# Designing a minibinder against a DUF86 domain-containing protein

The target is a bacterial DUF86 domain-containing protein.

Target sequence: MPIEPDDVVLNKAAIIERSLRRVREEYAADPELRNFTHIDAMTLNIERACQAAIDLALHVVSVRHLGMPQSSGDAFKLLNRAGLLSVKISAAMSSMTGFRNIAVHEYQDLSLEVLHSIAEAGWLDLVAFCREMGVEIRI

Starting binder sequence: MSERERLREAYLEILQPFMERLRELRRKAHRGELTEDEEVEFAILEDIVYNMLPIYFYFWGND

Backbone model:
């Protein structure tokens, strides 16, 4: 059952919405990911969207008393265990938190493929996450 | 080196050539130069890479 969104959920969903719109806009301007200005803007906005999703999930875990998450991804698992988030979206969002970590890291080829993946397909998982949390967003 | 780290490195070694070929095909796609066979290969490689990346980050994304 979807929860009734409060102001915090609505605010975090709005951040996700604006950030994803920016990711899509920057990707359209540089779909081969050759321009560091566009790449940096995409990376920043992916990080913003992921952090807002984590904050949204942590908020719901807290207000619904669903437990104590041990890591960034645990919030989504707790939502799934409580029946508030589907297993598919919980797994996708847990993976998304790991993408945030790789954006600062080791293998340029891996980071670029993450950016392509999110811009082409992964943003839909964030839209679905917001919907399952009770908020429709438009990208 | 731990077994976890050894598995992480093995996973990346498997993934790397798929990412390299996908990048090459993406450049050709942007220029409108994919052959019909390469369009099929591009779709297959996208599926492989986009499934392997989430699995990688699920297991090792916080390391």
């Amino acid at each position: 059952m979807p929860i009734e969104p409060d102001d915090v959920v609505l605010n975090k969903a709005a951040i996700i919405e604006r950030s994803l719109r920016r990711v899509r806009e920057e990707y359209a301007a540089d779909p081969e990911l050759r321009n560091f200005t566009h790449i940096d803007a995409m990376t920043l906005n992916i990080e913003r969207a992921c952090q807002a999703a984590i904050d949204l999930a942590l908020h719901v875990v807290s207000v619904r008393h669903l437990g104590m998450p041990q890591s960034s991804g645990d919030a989504f698992k707790l939502l799934n265990r409580a029946g508030l988030l589907s297993v598919k979206i919980s797994a996708a969002m847990s993976s998304m938190t790991g993408f945030r970590n790789i954006a600062v890291h080791e293998y340029q080829d891996l980071s670029l493929e993450v950016l392509h993946s999110i811009a082409e397909a992964g943003w839909l998982d964030l839209v679905a996450f917001c919907r399952e949390m009770g908020v429709e967003i438009r990208i | 080196m731990s077994e976890r780290e050894r598995l992480r490195e093995a996973y990346l070694e498997i993934l790397q050539p798929f990412m390299e070929r996908l990048r090459e095909l993406r450049r050709k796609a942007h220029r409108g130069e994919l052959t019909e066979d390469e369009e099929v290969e591009f779709a297959i490689l996208e599926d492989i890479v986009y499934n392997m990346l989430p699995i990688y980050f699920y297991f090792w994304g916080n390391d």

All structures and binding effects described here are predicted by computer, and none has been measured.

## The binder's two helices

Trial 1 makes R23→D in the binder's first helix and F57→I in its second. The model cannot place the starting design reliably, so neither old residue has known contacts. The variant is predicted to be less likely to bind, and the start remains the running best. Its placement is also uncertain, leaving no contacts to explain the decline.

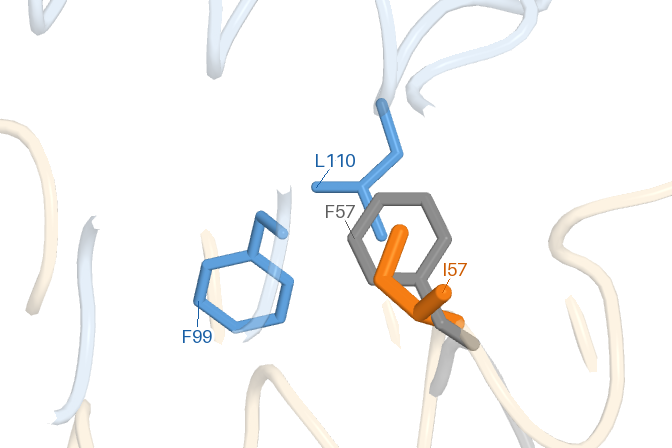
F57→I near target F99 and L110, with the old binder laid onto the new pose, the old side chain gray, the new one orange and target residues blue. Here and below, any dashes link polar atoms that lie close in one sampled model; the text follows the consensus of the predictions, so the two can differ.

Trial 2 pairs L15→F with R23→A, both in the first helix and without known contacts. By the model, binding again becomes less likely. There is still no dependable pose from which to infer a reason.

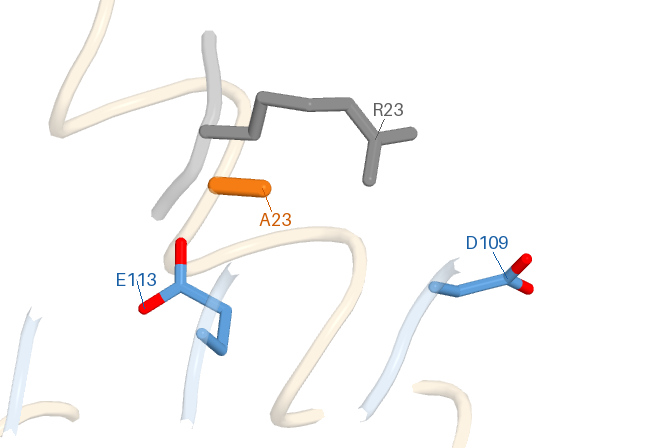
R23→A beside target D109 and E113.

Trial 3 makes E46→K, L53→I and P54→G in the second helix, where the old contacts are likewise unknown. The model finds this design far more likely to bind, and it becomes the running best. A defined pose appears: binder K46 rests on target E120, binder I53 nestles against target F99, L110, E113 and V114, and the backbone of binder G54 hydrogen-bonds to target S95. Lysine plausibly suits an acidic neighbor better than glutamate does, and removing proline may relieve a distorted helix, but the edits' contributions cannot be separated.

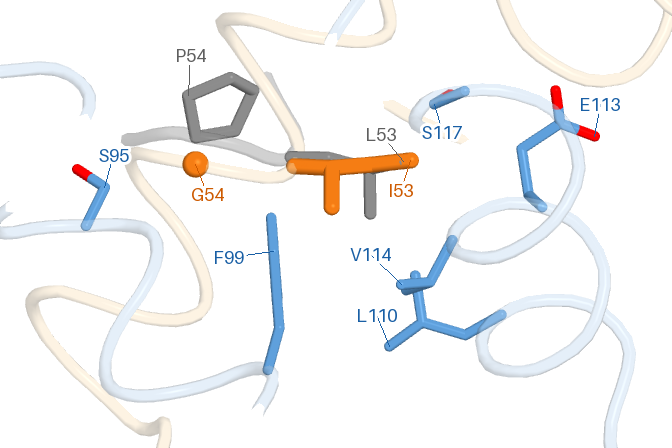
L53→I and P54→G among target S95, F99, L110, E113 and V114.

## The first helix and the target's acidic residues

Trial 4 combines R23→Q with H30→F. Binder R23 only grazes target D109, as binder H30 does target P31 and E32. The predicted chance of binding is about the same, so neither edit is kept. Binder Q23 hydrogen-bonds to target D109, binder F30 lies against target E32, and the first helix gains other packing. Losses may offset this, including the hydrogen bond from binder R26 to target H116 and some second-helix packing.

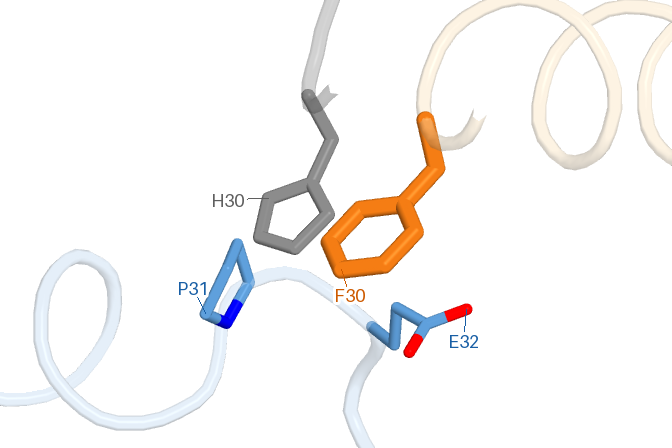
H30→F beside target P31 and E32.

Trial 5 makes L15→W, R23→N and R26→H. Binder L15 and R23 brush target L110 and D109 respectively, while binder R26 forms salt bridges with target E113 and E120 and hydrogen-bonds to target H116. Binding becomes far less likely by the model, and no reliable pose remains. Histidine is shorter than arginine and mostly neutral, so lost salt bridges are a plausible cause, though the bulky tryptophan could also interfere.

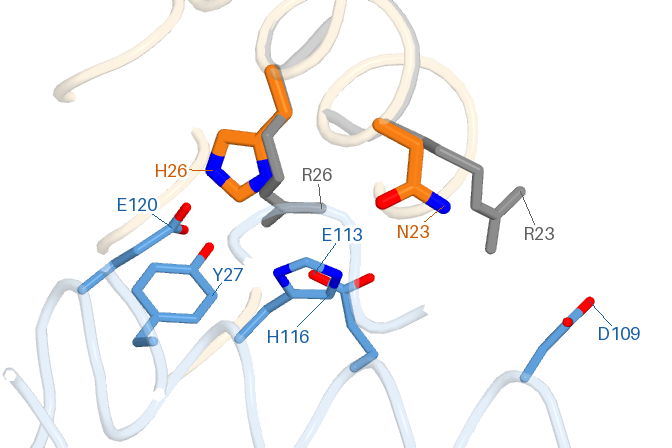
R26→H and R23→N laid onto the earlier design's pose, near target D109, E113, H116 and E120.

## The aromatic face of the second helix

Trial 6 makes D47→E, Y50→I and F57→N. Binder D47 skims target A121. Binder Y50 lies along target S117, A121, G122 and D125, hydrogen-bonding to the last, and binder F57 covers target G98, F99, H105 and V114. The model rates the variant less likely to bind. Binder E47 has no lasting partner, binder I50 meets target F99, V114 and S117, and binder N57 hydrogen-bonds to the backbone of target G98. These contacts probably cannot replace the broad surfaces of the aromatic rings.

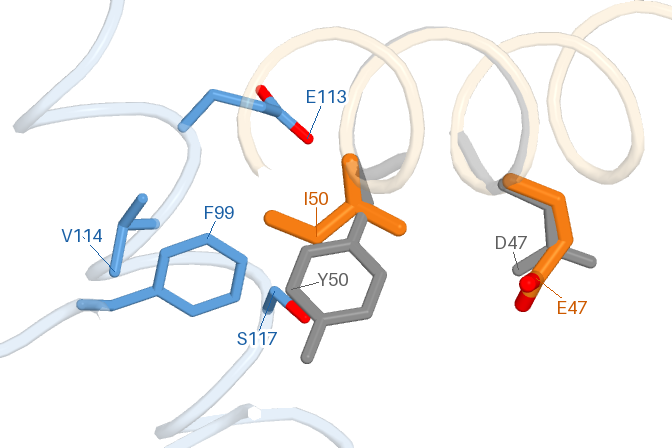
Y50→I and D47→E near target F99, E113, V114 and S117, with the old binder laid onto the new pose.

Trial 7 combines H30→K, at the light contact with target P31 and E32, with Y50→K and F57→V, which replace the rings lying on target S117 and F99 respectively. Binding is predicted to be less likely. Binder K30 reaches target E32 and binder V57 sits against target G98, F99 and I102, but binder K50 hardly meets the target. Reduced aromatic packing is again a reasonable explanation.

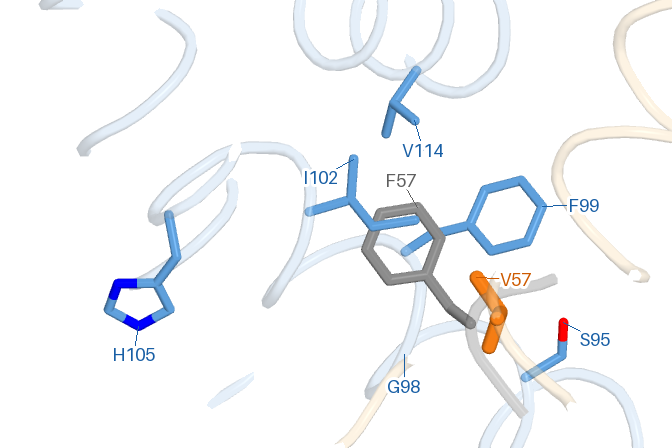
F57→V near target G98, F99, I102, H105 and V114.

## The charged and nonpolar patches

Trial 8 makes R26→T, replacing the arginine that bridges target E113 and E120, and F57→L, replacing the ring on target G98 and F99. This design is far less likely to bind, by the model, and cannot be placed with confidence. Threonine lacks arginine's charge and reach, while leucine is nonpolar but not flat, so either edit could contribute.

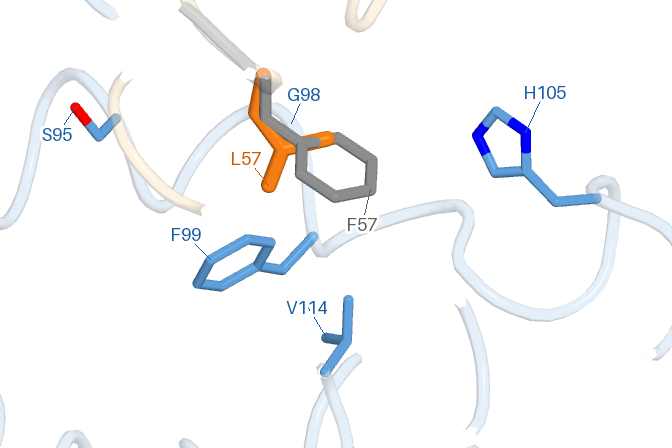
F57→L laid onto the earlier design's pose, near target G98, F99, H105 and V114.

Trial 9 makes R26→S, K46→H and Y50→R. Binder R26 and K46 both contact target E120, and binder Y50 hydrogen-bonds to target D125. The modelled likelihood of binding falls sharply, and the pose becomes uncertain. Positive charge is removed near the target's glutamates, and an arginine at binder position 50 apparently does not compensate.

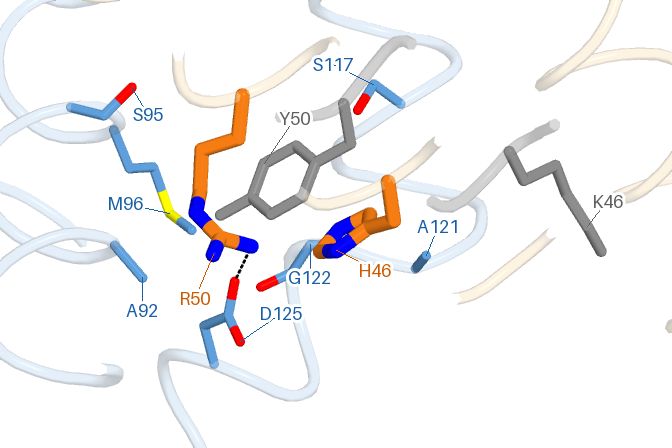
Y50→R and K46→H near target S95, S117, A121 and D125.

Trial 10 pairs R26→K, at the salt bridges to target E113 and E120, with F57→R, at the patch around target F99. The model judges binding far less likely and settles on no pose. Lysine keeps the charge but may miss arginine's reach and hydrogen-bonding geometry. Alternatively, pressing a charge onto the nonpolar patch may be costly enough on its own.

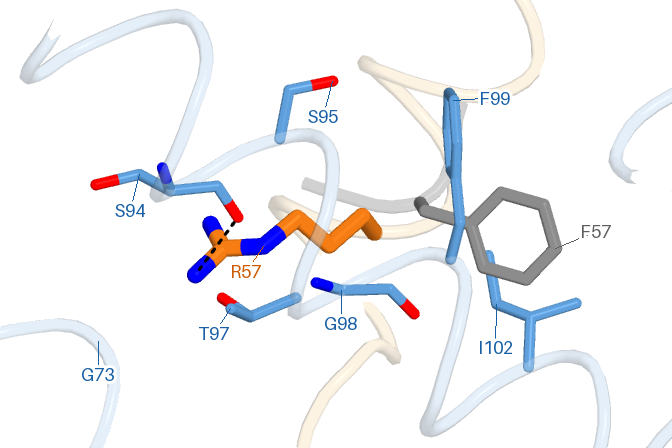
F57→R near target S94, S95, G98, F99 and I102.

## Around target D109, L110 and F99

Trial 11 makes R23→P and D47→F, at residues that only glance off target D109 and A121 respectively. Binding comes out less likely in the prediction. Neither new residue holds a contact, and binder K46 and Y50 lose their packing on target E120 and A121 respectively. Proline lacks the backbone hydrogen that a helix uses for bonding, so it may disturb the first helix.

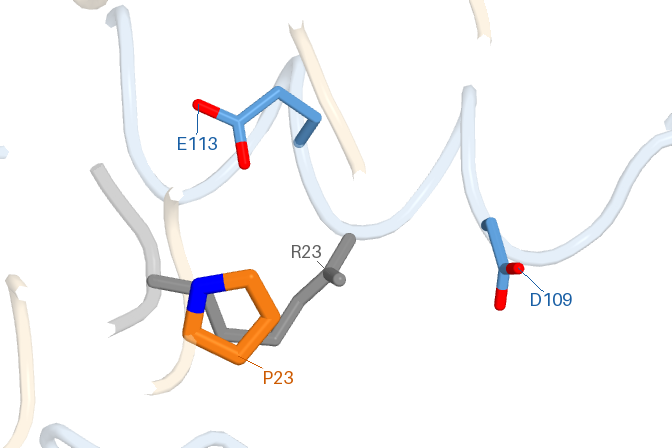
R23→P beside target D109 and E113.

Trial 12 combines R23→H, at the faint contact with target D109, and Y56→M, where the tyrosine leans on target L110. The variant is less likely to bind, according to the model. Binder M56 still meets target L110, and binder H23 brushes target E113. Packing is both gained and lost elsewhere, so the contacts do not clearly explain the result.

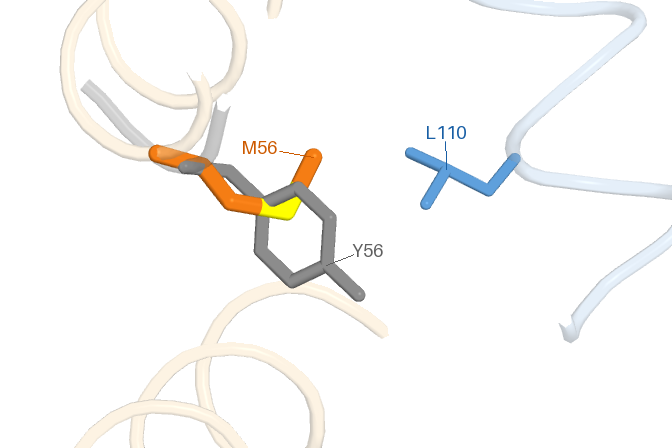
Y56→M beside target L110.

Trial 13 makes R26→N, at the link to target E113, H116 and E120, and F57→W, over target G98 and F99. Predicted binding is far less likely, with no trustworthy pose. Asparagine cannot form salt bridges, and tryptophan, although aromatic, may be too large here.

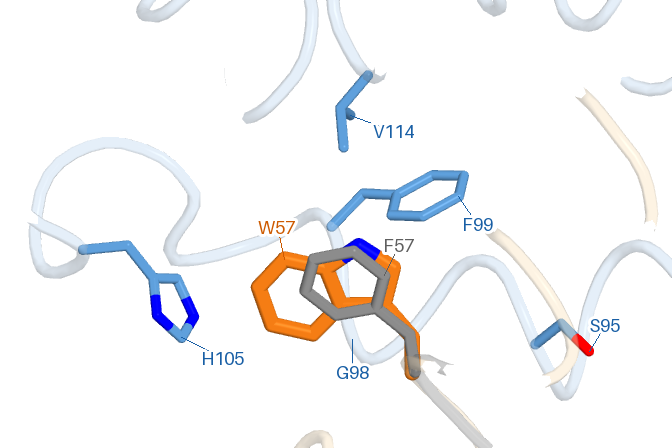
F57→W laid onto the earlier design's pose, near target G98, F99, H105 and V114.

Trial 14 pairs M19→A with H30→F. Binder M19 rests on target E113, and binder H30 grazes target P31 and E32. The model finds the design more likely to bind, and both edits enter the running best. The pose shifts: binder A19 and L15 meet target L110, binder L22 meets target E113, and binder F30 lies on target E32. Some second-helix packing is lost, and binder E20 approaches the like charge of target D109. Since H30→F brought no net gain alongside R23→Q, the small alanine may be what lets the helix settle, though it is not tested alone.

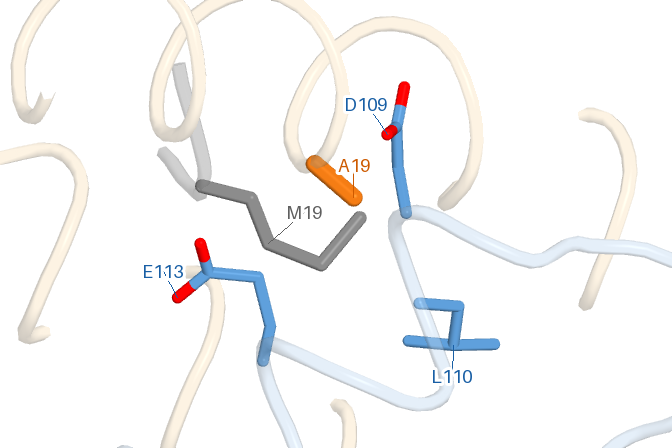
M19→A near target D109, L110 and E113.

Trial 15 makes I53→Y and F57→T. Binder I53 now sits against target L110, E113 and V114, and binder F57 against target S95, G98, F99 and V114. By the model, binding is far less likely, and the placement is no longer reliable. Tyrosine may crowd the space that isoleucine fills, while the small, polar threonine would cover less nonpolar surface.

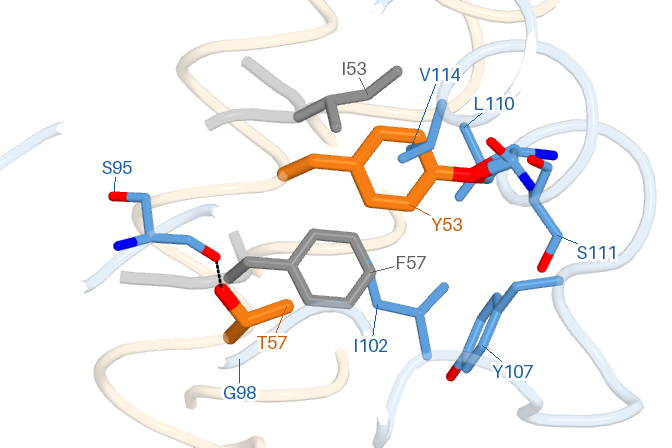
I53→Y and F57→T near target S95, G98, I102, L110 and V114.

Trial 16 combines S2→T, at a loop residue with no lasting target contact, and R23→Q, where the arginine now rests on target D109. Binding is predicted to be more likely, and this design becomes the running best. Binder T2 still has no steady partner, whereas binder Q23 contacts target D109, L112 and E113 and hydrogen-bonds to the last. That makes glutamine the more plausible contributor, without proving it. The same edit gave no net gain in trial 4, so its value may depend on the shifted pose.

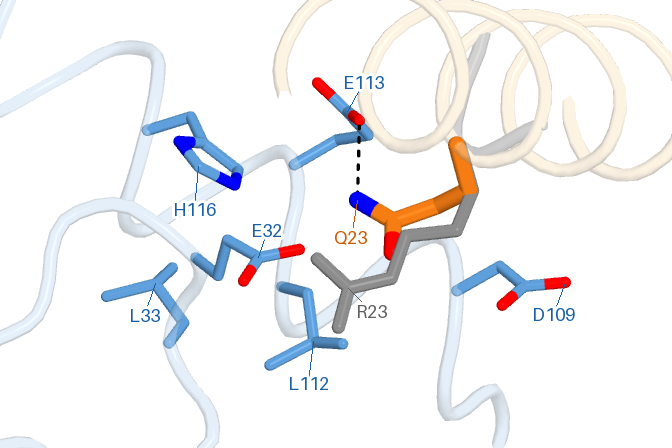
R23→Q near target D109, L112, E113 and H116.

## The whole interface

The overall best is the design from trial 16, which carries S2→T, M19→A, R23→Q, H30→F, E46→K, L53→I and P54→G. By the model, it is far more likely to bind than the start.

Final binder sequence: MTERERLREAYLEILQPFAERLQELRRKAFRGELTEDEEVEFAILKDIVYNMIGIYFYFWGND

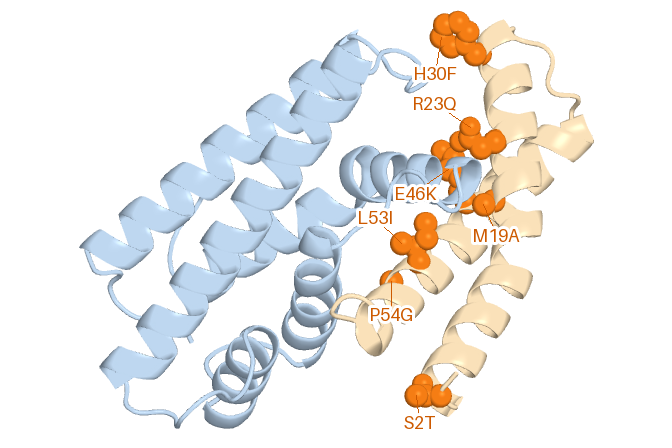
The final complex, with the target pale blue, the binder pale orange and side chains that differ from the start as orange spheres.

The predictions favor a binder that covers the target's nonpolar patch and complements the acidic surface beside it. On the patch formed by target F99, L110 and V114, they favor isoleucine at binder position 53 and phenylalanine at 57, with glycine at 54 bonding through its backbone to target S95. On the acidic side, they favor arginine at binder position 26 to bridge target E113 and E120, with lysine at 46 and tyrosine at 50 also engaging target E120. The first helix does best with a small residue at 19, a neutral hydrogen-bonding one at 23 and a nonpolar ring at 30.

The predictions disfavor designs that replace binder R26, Y50 or F57, put a bulky polar ring at 53, or carry proline within the contacting helices. Because every trial changes several residues, these preferences are inferences from combinations, best supported at binder positions 26 and 57, where many different replacements all accompany a lower predicted chance of binding.